# Mutations in a minibinder against AMN1-like 1

The target was AMN1-like 1 from Eucarida, possibly a single domain of it.

Target sequence: MPEPPVVENNNFSENSLMGLGEGKSMLRVVALNGLCGVTDGVIGSLVGGCPQLQEVHISSTSITNHALTALANLTQLVCLNIGKTQISDIGIQQLVSGGVGQSLRELRIDGCVRLTDDSIESICHCCTHLNILCFHHCPRLSDRSRELVDEYKAWRMKQLTWTVY

Starting binder sequence: MYRLFIFRDPDSDDGTYPIEVFDEDGQLLLLFESPNPSDERLAAAIAYIRDGVPPDDAVYRRRRR

This is the structural model for those sequences.
Amino acid sequence: MPEPPVVENNNFSENSLMGLGEGKSMLRVVALNGLCGVTDGVIGSLVGGCPQLQEVHISSTSITNHALTALANLTQLVCLNIGKTQISDIGIQQLVSGGVGQSLRELRIDGCVRLTDDSIESICHCCTHLNILCFHHCPRLSDRSRELVDEYKAWRMKQLTWTVY
Amino acid sequence: MYRLFIFRDPDSDDGTYPIEVFDEDGQLLLLFESPNPSDERLAAAIAYIRDGVPPDDAVYRRRRR
């Protein structure tokens, strides 16, 4: 048996977090960083119930690539933090190829240990209005990612701020 | 329209996740701050966002020190 269930310091069950989708489209910003009860199912409910979301902060949660396909439908989304999650290049491609690619101005993918330079390439090709990209602590990125970012900045005549590391 | 924040403050790592609801002007409308906010307090915050019904002070109020 694993250790005793001392914690449900997941103070909030997945089932209770599913209720966030009942907001009658009243939510513009939701920040749930660090809540392990935030799953793909919670994100699906949230997107379905709150299509006018502009900012979603869900770093260090239990989401996978599946949540990114749902988030891609938030056409008013301008800021997304999905750092320290188990997403991969395929999830990023699915996210940025959707309607959100045109609306995103800030994307944080810090600490996503499975992302490669392919993710940066997809982001640069699809997110044409991006002002901020954060990819600190992404160990599978190489100097190619910095070259892609530099090329993007040169091509777009940028007043952009990019956070690299 | 509302902004909802539930996250652990990394600077004060005491194991709590306060629930905060703001209006679109940034005014704090609802705060549940306890060592251990729970599903019941989350449901109250959701009901507030959904219906405008303030939480029952006897059940959900938490004094701030």
């Amino acid at each position: 048996m694993p250790e005793p269930p001392v914690v449900e310091n997941n103070n909030f069950s997945e089932n209770s977090l599913m209720g966030l989708g009942e907001g009658k489209s009243m939510l513009r910003v939701v920040a749930l960083n660090g809540l392990c009860g935030v799953t793909d199912g919670v994100i699906g409910s949230l997107v379905g119930g709150c299509p006018q979301l502009q900012e979603v902060h869900i770093s260090s949660t239990s989401i996978t690539n599946h949540a990114l396909t749902a988030l891609a439908n938030l056409t008013q989304l301008v800021c997304l933090n999905i750092g320290k999650t188990q997403i991969s290049d395929i999830g990023i491609q699915q996210l940025v190829s959707g309607g959100v690619g045109q609306s995103l101005r800030e994307l944080r993918i810090d600490g996503c240990v499975r992302l490669t330079d392919d993710s940066i390439e997809s982001i640069c090709h699809c997110c044409t209005h991006l002002n901020i990209l954060c990819f600190h602590h992404c160990p599978r990125l190489s100097d190619r990612s910095r070259e892609l970012v530099d090329e993007y900045k040169a091509w777009r005549m940028k007043q952009l701020t990019w956070t690299v590391y | 329209m509302y902004r909802l924040f539930i996250f652990r403050d990394p600077d004060s790592d005491d194991g709590t996740y306060p629930i905060e609801v703001f209006d679109e002007d940034g005014q704090l409308l609802l705060l549940f701050e306890s060592p251990n906010p729970s599903d019941e307090r989350l449901a109250a915050a959701i009901a507030y966002i959904r219906d405008g019904v303030p939480p029952d002070d006897a059940v959900y109020r938490r004094r701030r020190r």

All structures and effects on binding were computational predictions, not measurements.

## Round 1: F to I at position 5, I to F at 6, F to V at 7

Carrying these mutations, the binder was predicted to bind far worse than the starting design. Binder F5 had rested on target V29 and A31, and I6 on target F12, L32 and L35, while F7 made little contact. The variant could not be placed reliably, leaving its contacts unknown.

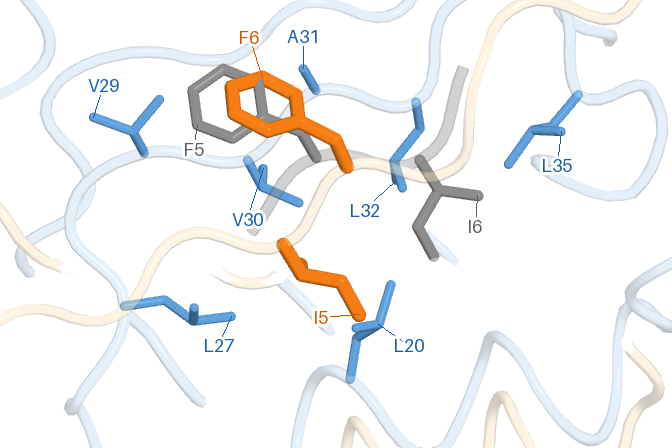
F to I at position 5 and I to F at 6 on the earlier pose, with old side chains gray, new ones orange and target residues, including V29, A31 and L32, blue. Throughout, dashed lines are the polar contacts of just the one model drawn; the text goes by what most predictions agree on, which may be fewer bonds.

## Round 2: Y to L at position 2, D to A at 39, R to E at 50

For this variant, predicted binding deteriorated sharply, and no dependable pose emerged. Alanine cannot reproduce the side-chain hydrogen bonds from binder D39 to target S13 and S16, and glutamate reversed the charge that had paired binder R50 with target E22. Either loss may have mattered.

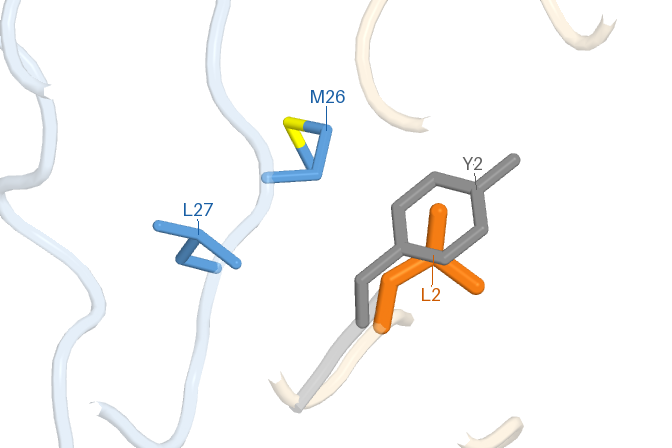
Y to L at position 2, beside target M26 and L27.

## Round 3: R to E at position 3, F to R at 5, Y to W at 17

Under these mutations, interaction with the target was predicted to be favoured. Binder E3 formed a salt bridge with target R28, replacing a like charge with an opposite one. Binder R5 kept target A31 but lost V29. The larger W17 ring retained target L35 and exchanged F12 for N9 and G34. Charge pairing and broader packing plausibly helped, although neither was isolated. This variant became the running best.

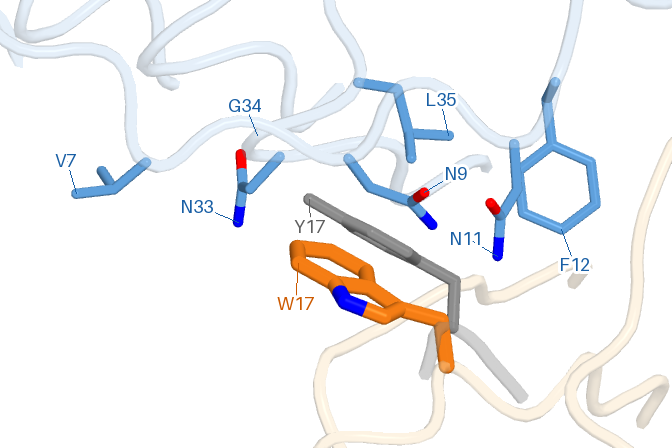
Y to W at position 17, near target N9, F12, G34 and L35.

## Round 4: Y to L at position 2, S to D at 38, D to A at 56

With these mutations, the binder was expected to bind far worse than the running best. Binder L2 preserved the tyrosine's contacts, and position 56 lay off the interface. Binder D38 lost the serine's packing on target N11, while P37 gained packing on target N10 and N11 and W17 left target G34, suggesting an unfavourable loop rearrangement.

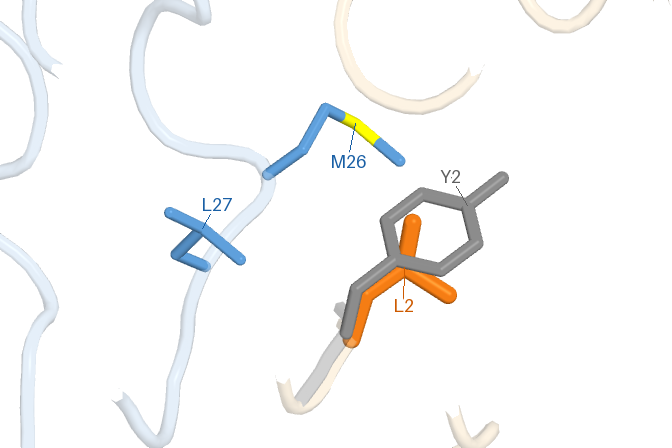
Y to L at position 2, with target M26 and L27.

## Round 5: E to M at position 3, L to F at 4, N to Y at 36

Modelled binding deteriorated greatly for this variant. Uncharged M3 in the binder lost the salt bridge to target R28, one possible cause. Binder F4 reached target L32 as well as L20, and Y36 only grazed the target.

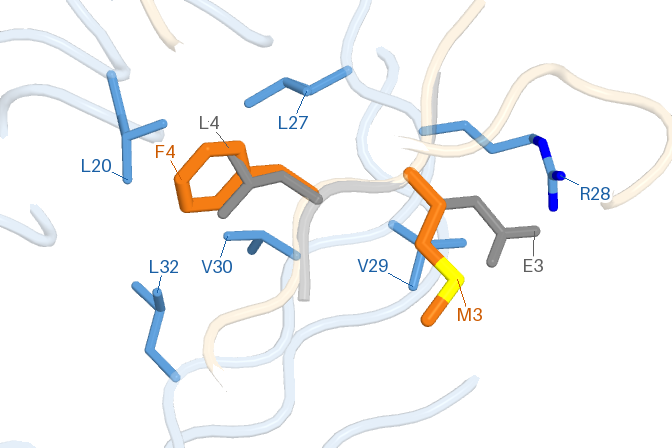
E to M at position 3 and L to F at 4, near target L20, R28 and L32.

## Round 6: Y to P at position 2, S to A at 12, P to A at 37

Under these mutations, the computed interaction was strongly disfavoured. Binder P2 lost backbone hydrogen bonds to target M26 and V29, consistent with proline lacking the amide hydrogen used in strand pairing. Binder A37 only brushed target N11 and F12, which P37 had engaged. Binder position 12 made no steady contact.

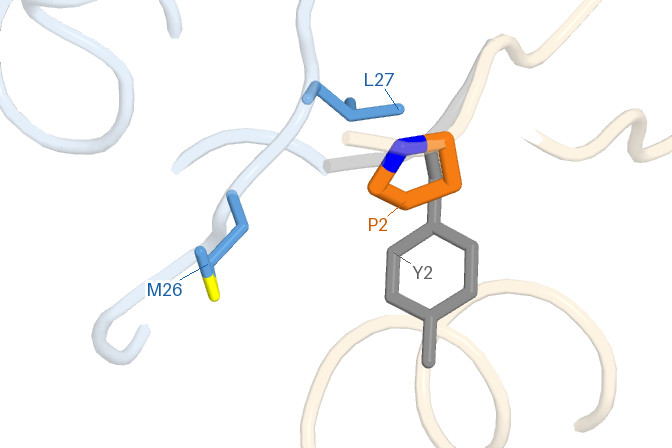
Y to P at position 2, beside target M26 and L27.

## Round 7: Y to P at position 2, S to D at 38, I to R at 46

Carrying these mutations, the binder was predicted to bind far worse, and its placement was uncertain. Proline may have disturbed strand pairing, while arginine put a long, charged side chain where the binder's helical I46 had met target G19 and L20.

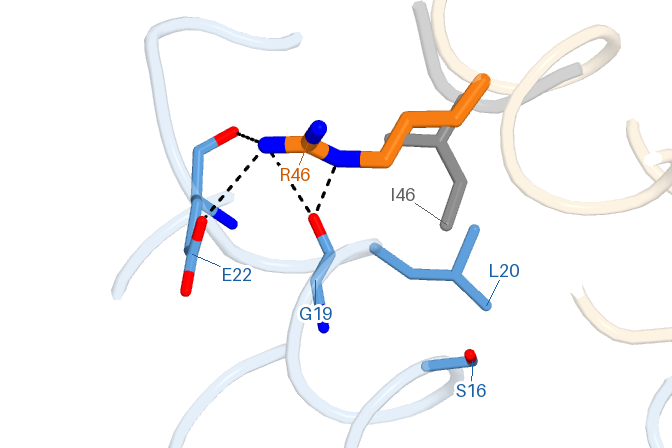
I to R at position 46, near target G19, L20 and E22.

## Round 8: I to F at position 6, W to Y at 17, N to Q at 36

For this variant, predicted binding fell steeply, with no reliable pose. Binder I6 and W17 had both touched target L35, so reshaping them together may have spoiled that packing. Binder N36 had been peripheral.

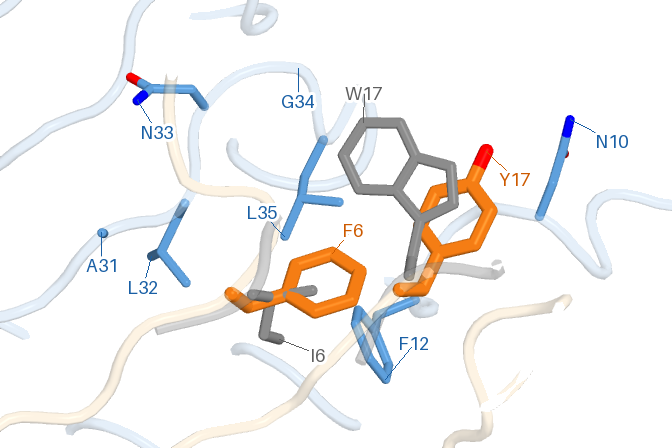
I to F at position 6 and W to Y at 17, near target F12, L32 and L35.

## Round 9: D to L at position 39, I to V at 46, R to M at 50

Under these helix mutations, interaction was predicted to be heavily disfavoured, and the complex was poorly defined. Leucine cannot supply binder D39's hydrogen bonds to target S13 and S16, and valine offers less surface to target G19 and L20. Binder R50 had by now only grazed target E22.

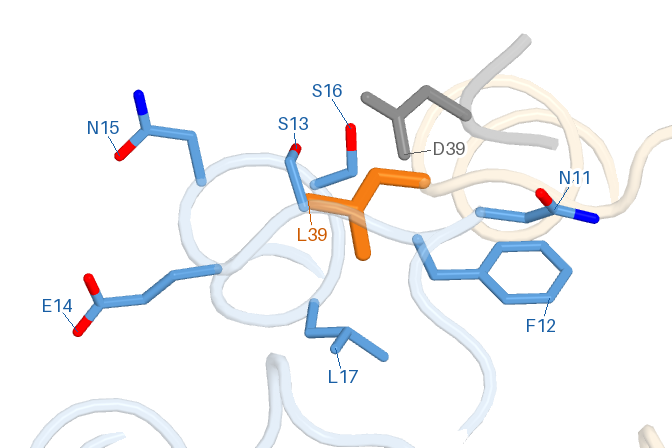
D to L at position 39, overlaid on the earlier pose near target S13 and S16.

## Round 10: E to D at position 3, L to F at 4, I to H at 6

With these strand mutations, the binder was expected to bind far worse. Binder D3 kept the salt bridge to target R28 but no longer packed against it. Binder F4 gained target L32 as H6 lost it. Polar histidine may have suited this hydrophobic patch poorly.

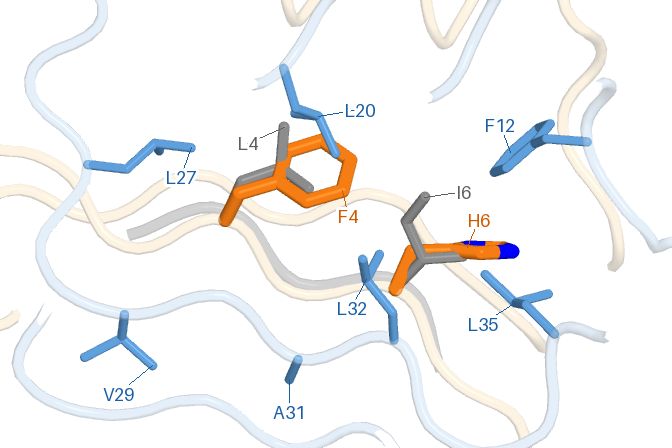
L to F at position 4 and I to H at 6, near target F12, L20 and L32.

## Round 11: W to L at position 17, P to L at 37, I to T at 46

Computed binding deteriorated markedly for this variant. Binder L17 scarcely reached target N9 and L35, L37 only skimmed target N11 and F12, and T46 kept target L20 but lost G19. Thinner packing at all three sites was a plausible cause.

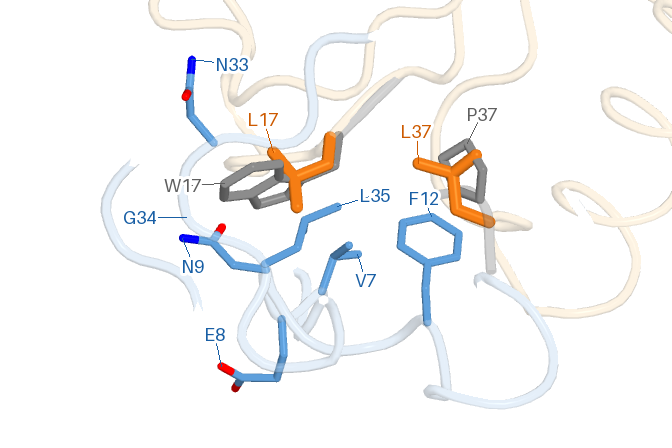
W to L at position 17 and P to L at 37, near target N9, F12 and L35.

## Round 12: Y to I at position 2, W to V at 17, I to F at 19

Under these mutations, the modelled interaction was strongly disfavoured, without a trustworthy pose. Valine removed the broad ring of binder W17, and phenylalanine may have crowded the site where binder I19 had met target F12.

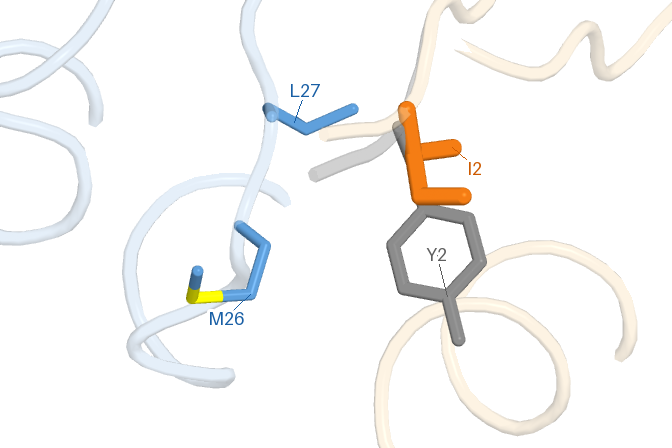
Y to I at position 2, beside target M26 and L27.

## Round 13: E to D at position 24, S to D at 38, I to L at 49

Carrying these mutations, the binder was predicted to bind far worse. Binder D24 gained a salt bridge to target R28, and L49 still met target L27. As in round 4, however, binder D38 lost target N11 and W17 lost target G34, which cast suspicion on the shared aspartate.

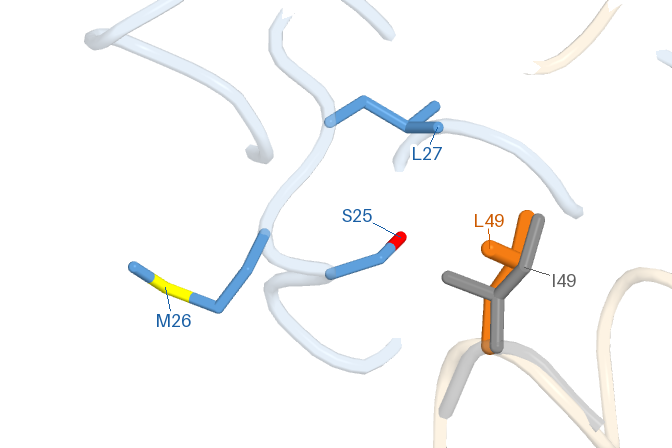
I to L at position 49, near target S25, M26 and L27.

## Round 14: I to V at position 6, P to V at 37, I to Q at 46

For this variant, predicted binding deteriorated severely. Binder V6 kept the isoleucine's partners, V37 lost a backbone hydrogen bond to target N11, and Q46 added hydrogen bonds to the target backbone at G19 and E22. These contacts did not readily explain so large a decline.

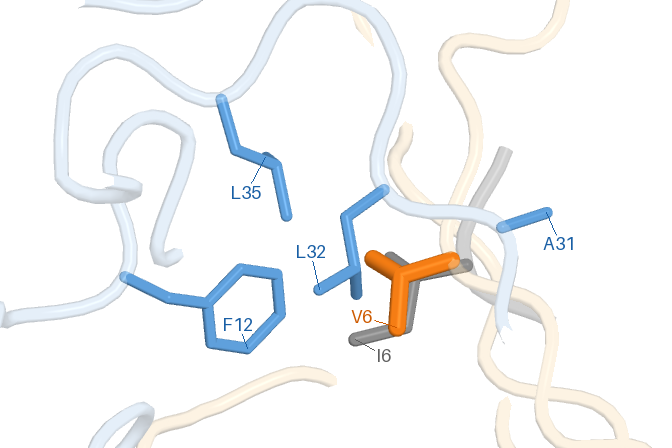
I to V at position 6, among target F12, A31, L32 and L35.

## Round 15: Y to L at position 2, F to R at 22, I to L at 49

Under these mutations, interaction was predicted to be favoured. Binder L2 kept the backbone hydrogen bonds but no longer packed against target M26, L49 stayed on target L27, and R22 made no steady contact. Binder M1 exchanged target L27 for Q52. The contacts left the gain unexplained, but both leucines were evidently tolerable, further implicating D38 in rounds 4 and 13. This variant became the running best.

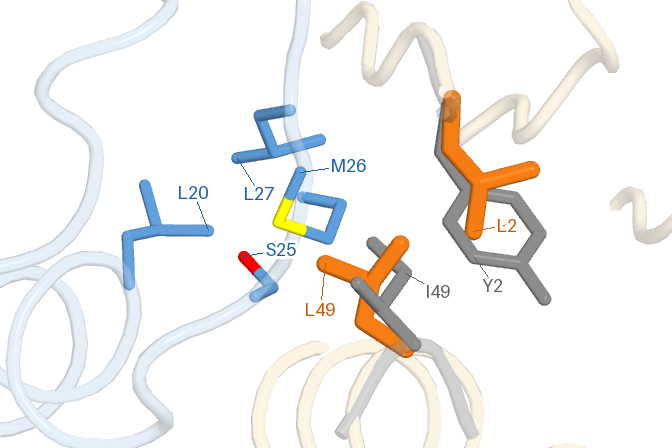
Y to L at position 2 and I to L at 49, near target L20, M26 and L27.

## Round 16: L to V at position 30, P to A at 37, S to D at 38

With these mutations, the binder was expected to bind worse than the new running best. Binder A37 still met target F12, which W17 now also reached, while D38 made only glancing contact and V30 no steady contact. The contacts offered no clear cause.

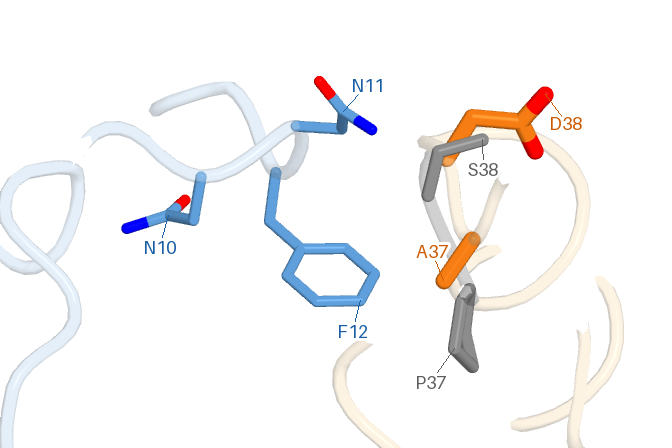
P to A at position 37 and S to D at 38, near target N10, N11 and F12.

## Round 17: M to F at position 1, L to R at 2, I to K at 19

Modelled binding dropped sharply for this variant, which could not be positioned with confidence. Binder M1 had lain against target M26, R28 and Q52. Altering that packing, or placing charges at the binder's strand-pairing position 2 and beside target F12, may have been costly.

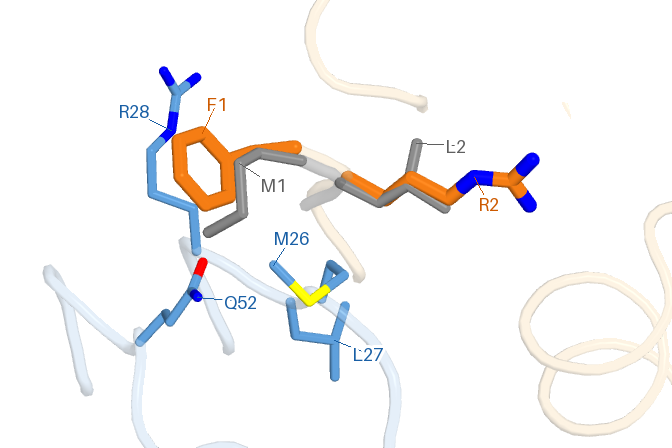
M to F at position 1 and L to R at 2, near target M26, R28 and Q52.

## Round 18: N to G at position 36, S to D at 38, R to K at 41

Under these mutations, the computed interaction was disfavoured. None of the three positions made substantial contact before or after. Elsewhere, binder D39 lost its hydrogen bond to target S16, W17 traded target G34 for F12, and P37 gained target N11, suggesting an indirect effect.

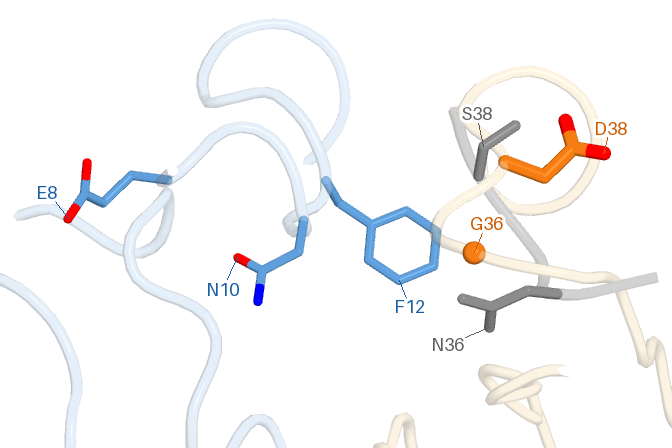
N to G at position 36 and S to D at 38, near target E8, N10 and F12.

## Round 19: L to E at position 2, E to K at 3, R to G at 50

Carrying these mutations, the binder was predicted to bind far worse, with no credible pose. Lysine reversed the charge that had paired binder E3 with target R28, and glycine may have weakened the binder's helix.

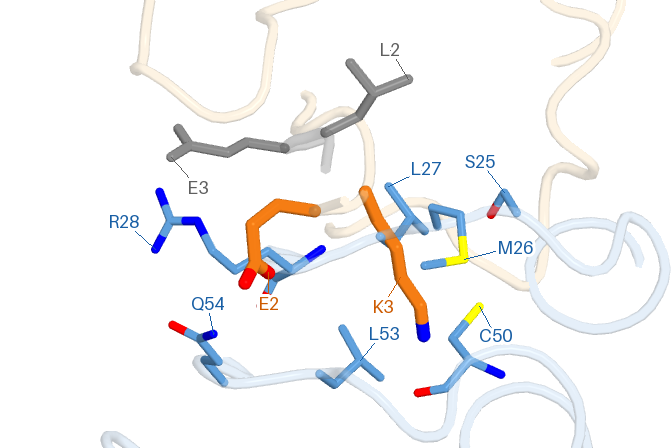
L to E at position 2 and E to K at 3, overlaid on the earlier pose near target M26, L27 and R28.

## The overall best design

The round 15 variant, which also carried the round 3 mutations, was the overall best. It was predicted to bind far better than the starting design, through a confidently modelled interface.

Final binder sequence: MLELRIFRDPDSDDGTWPIEVRDEDGQLLLLFESPNPSDERLAAAIAYLRDGVPPDDAVYRRRRR

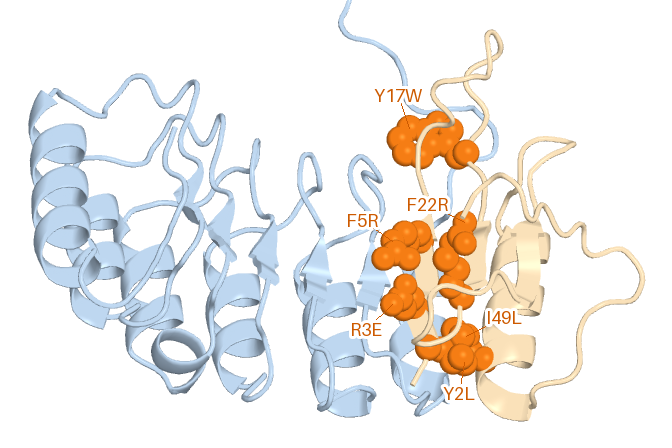
The final complex, with the target pale blue, the binder pale orange and side chains that differ from the start as orange spheres.

## What the predictions favoured

Because mutations came in threes, preferences at single positions remained inferences. The predictions favoured a binder strand whose backbone at positions 2, 4 and 6 paired with target M26, R28, V29 and A31, with aliphatic L4 and I6 for packing and glutamate at position 3 facing target R28. Binder I6, I19, P37 and L42 formed a nonpolar surround for target F12, and the large aromatic W17 covered target G34 and L35. On the binder's helix, D39 accepted hydrogen bonds from target S13 and S16, while aliphatic I46 and L49 met target L20 and L27, respectively.

In the binder, the predictions argued against proline at position 2, losing the acid at 3 or 39, phenylalanine at 4, smaller residues at 17, aspartate at 38, and replacing I6, I19, P37 or I46.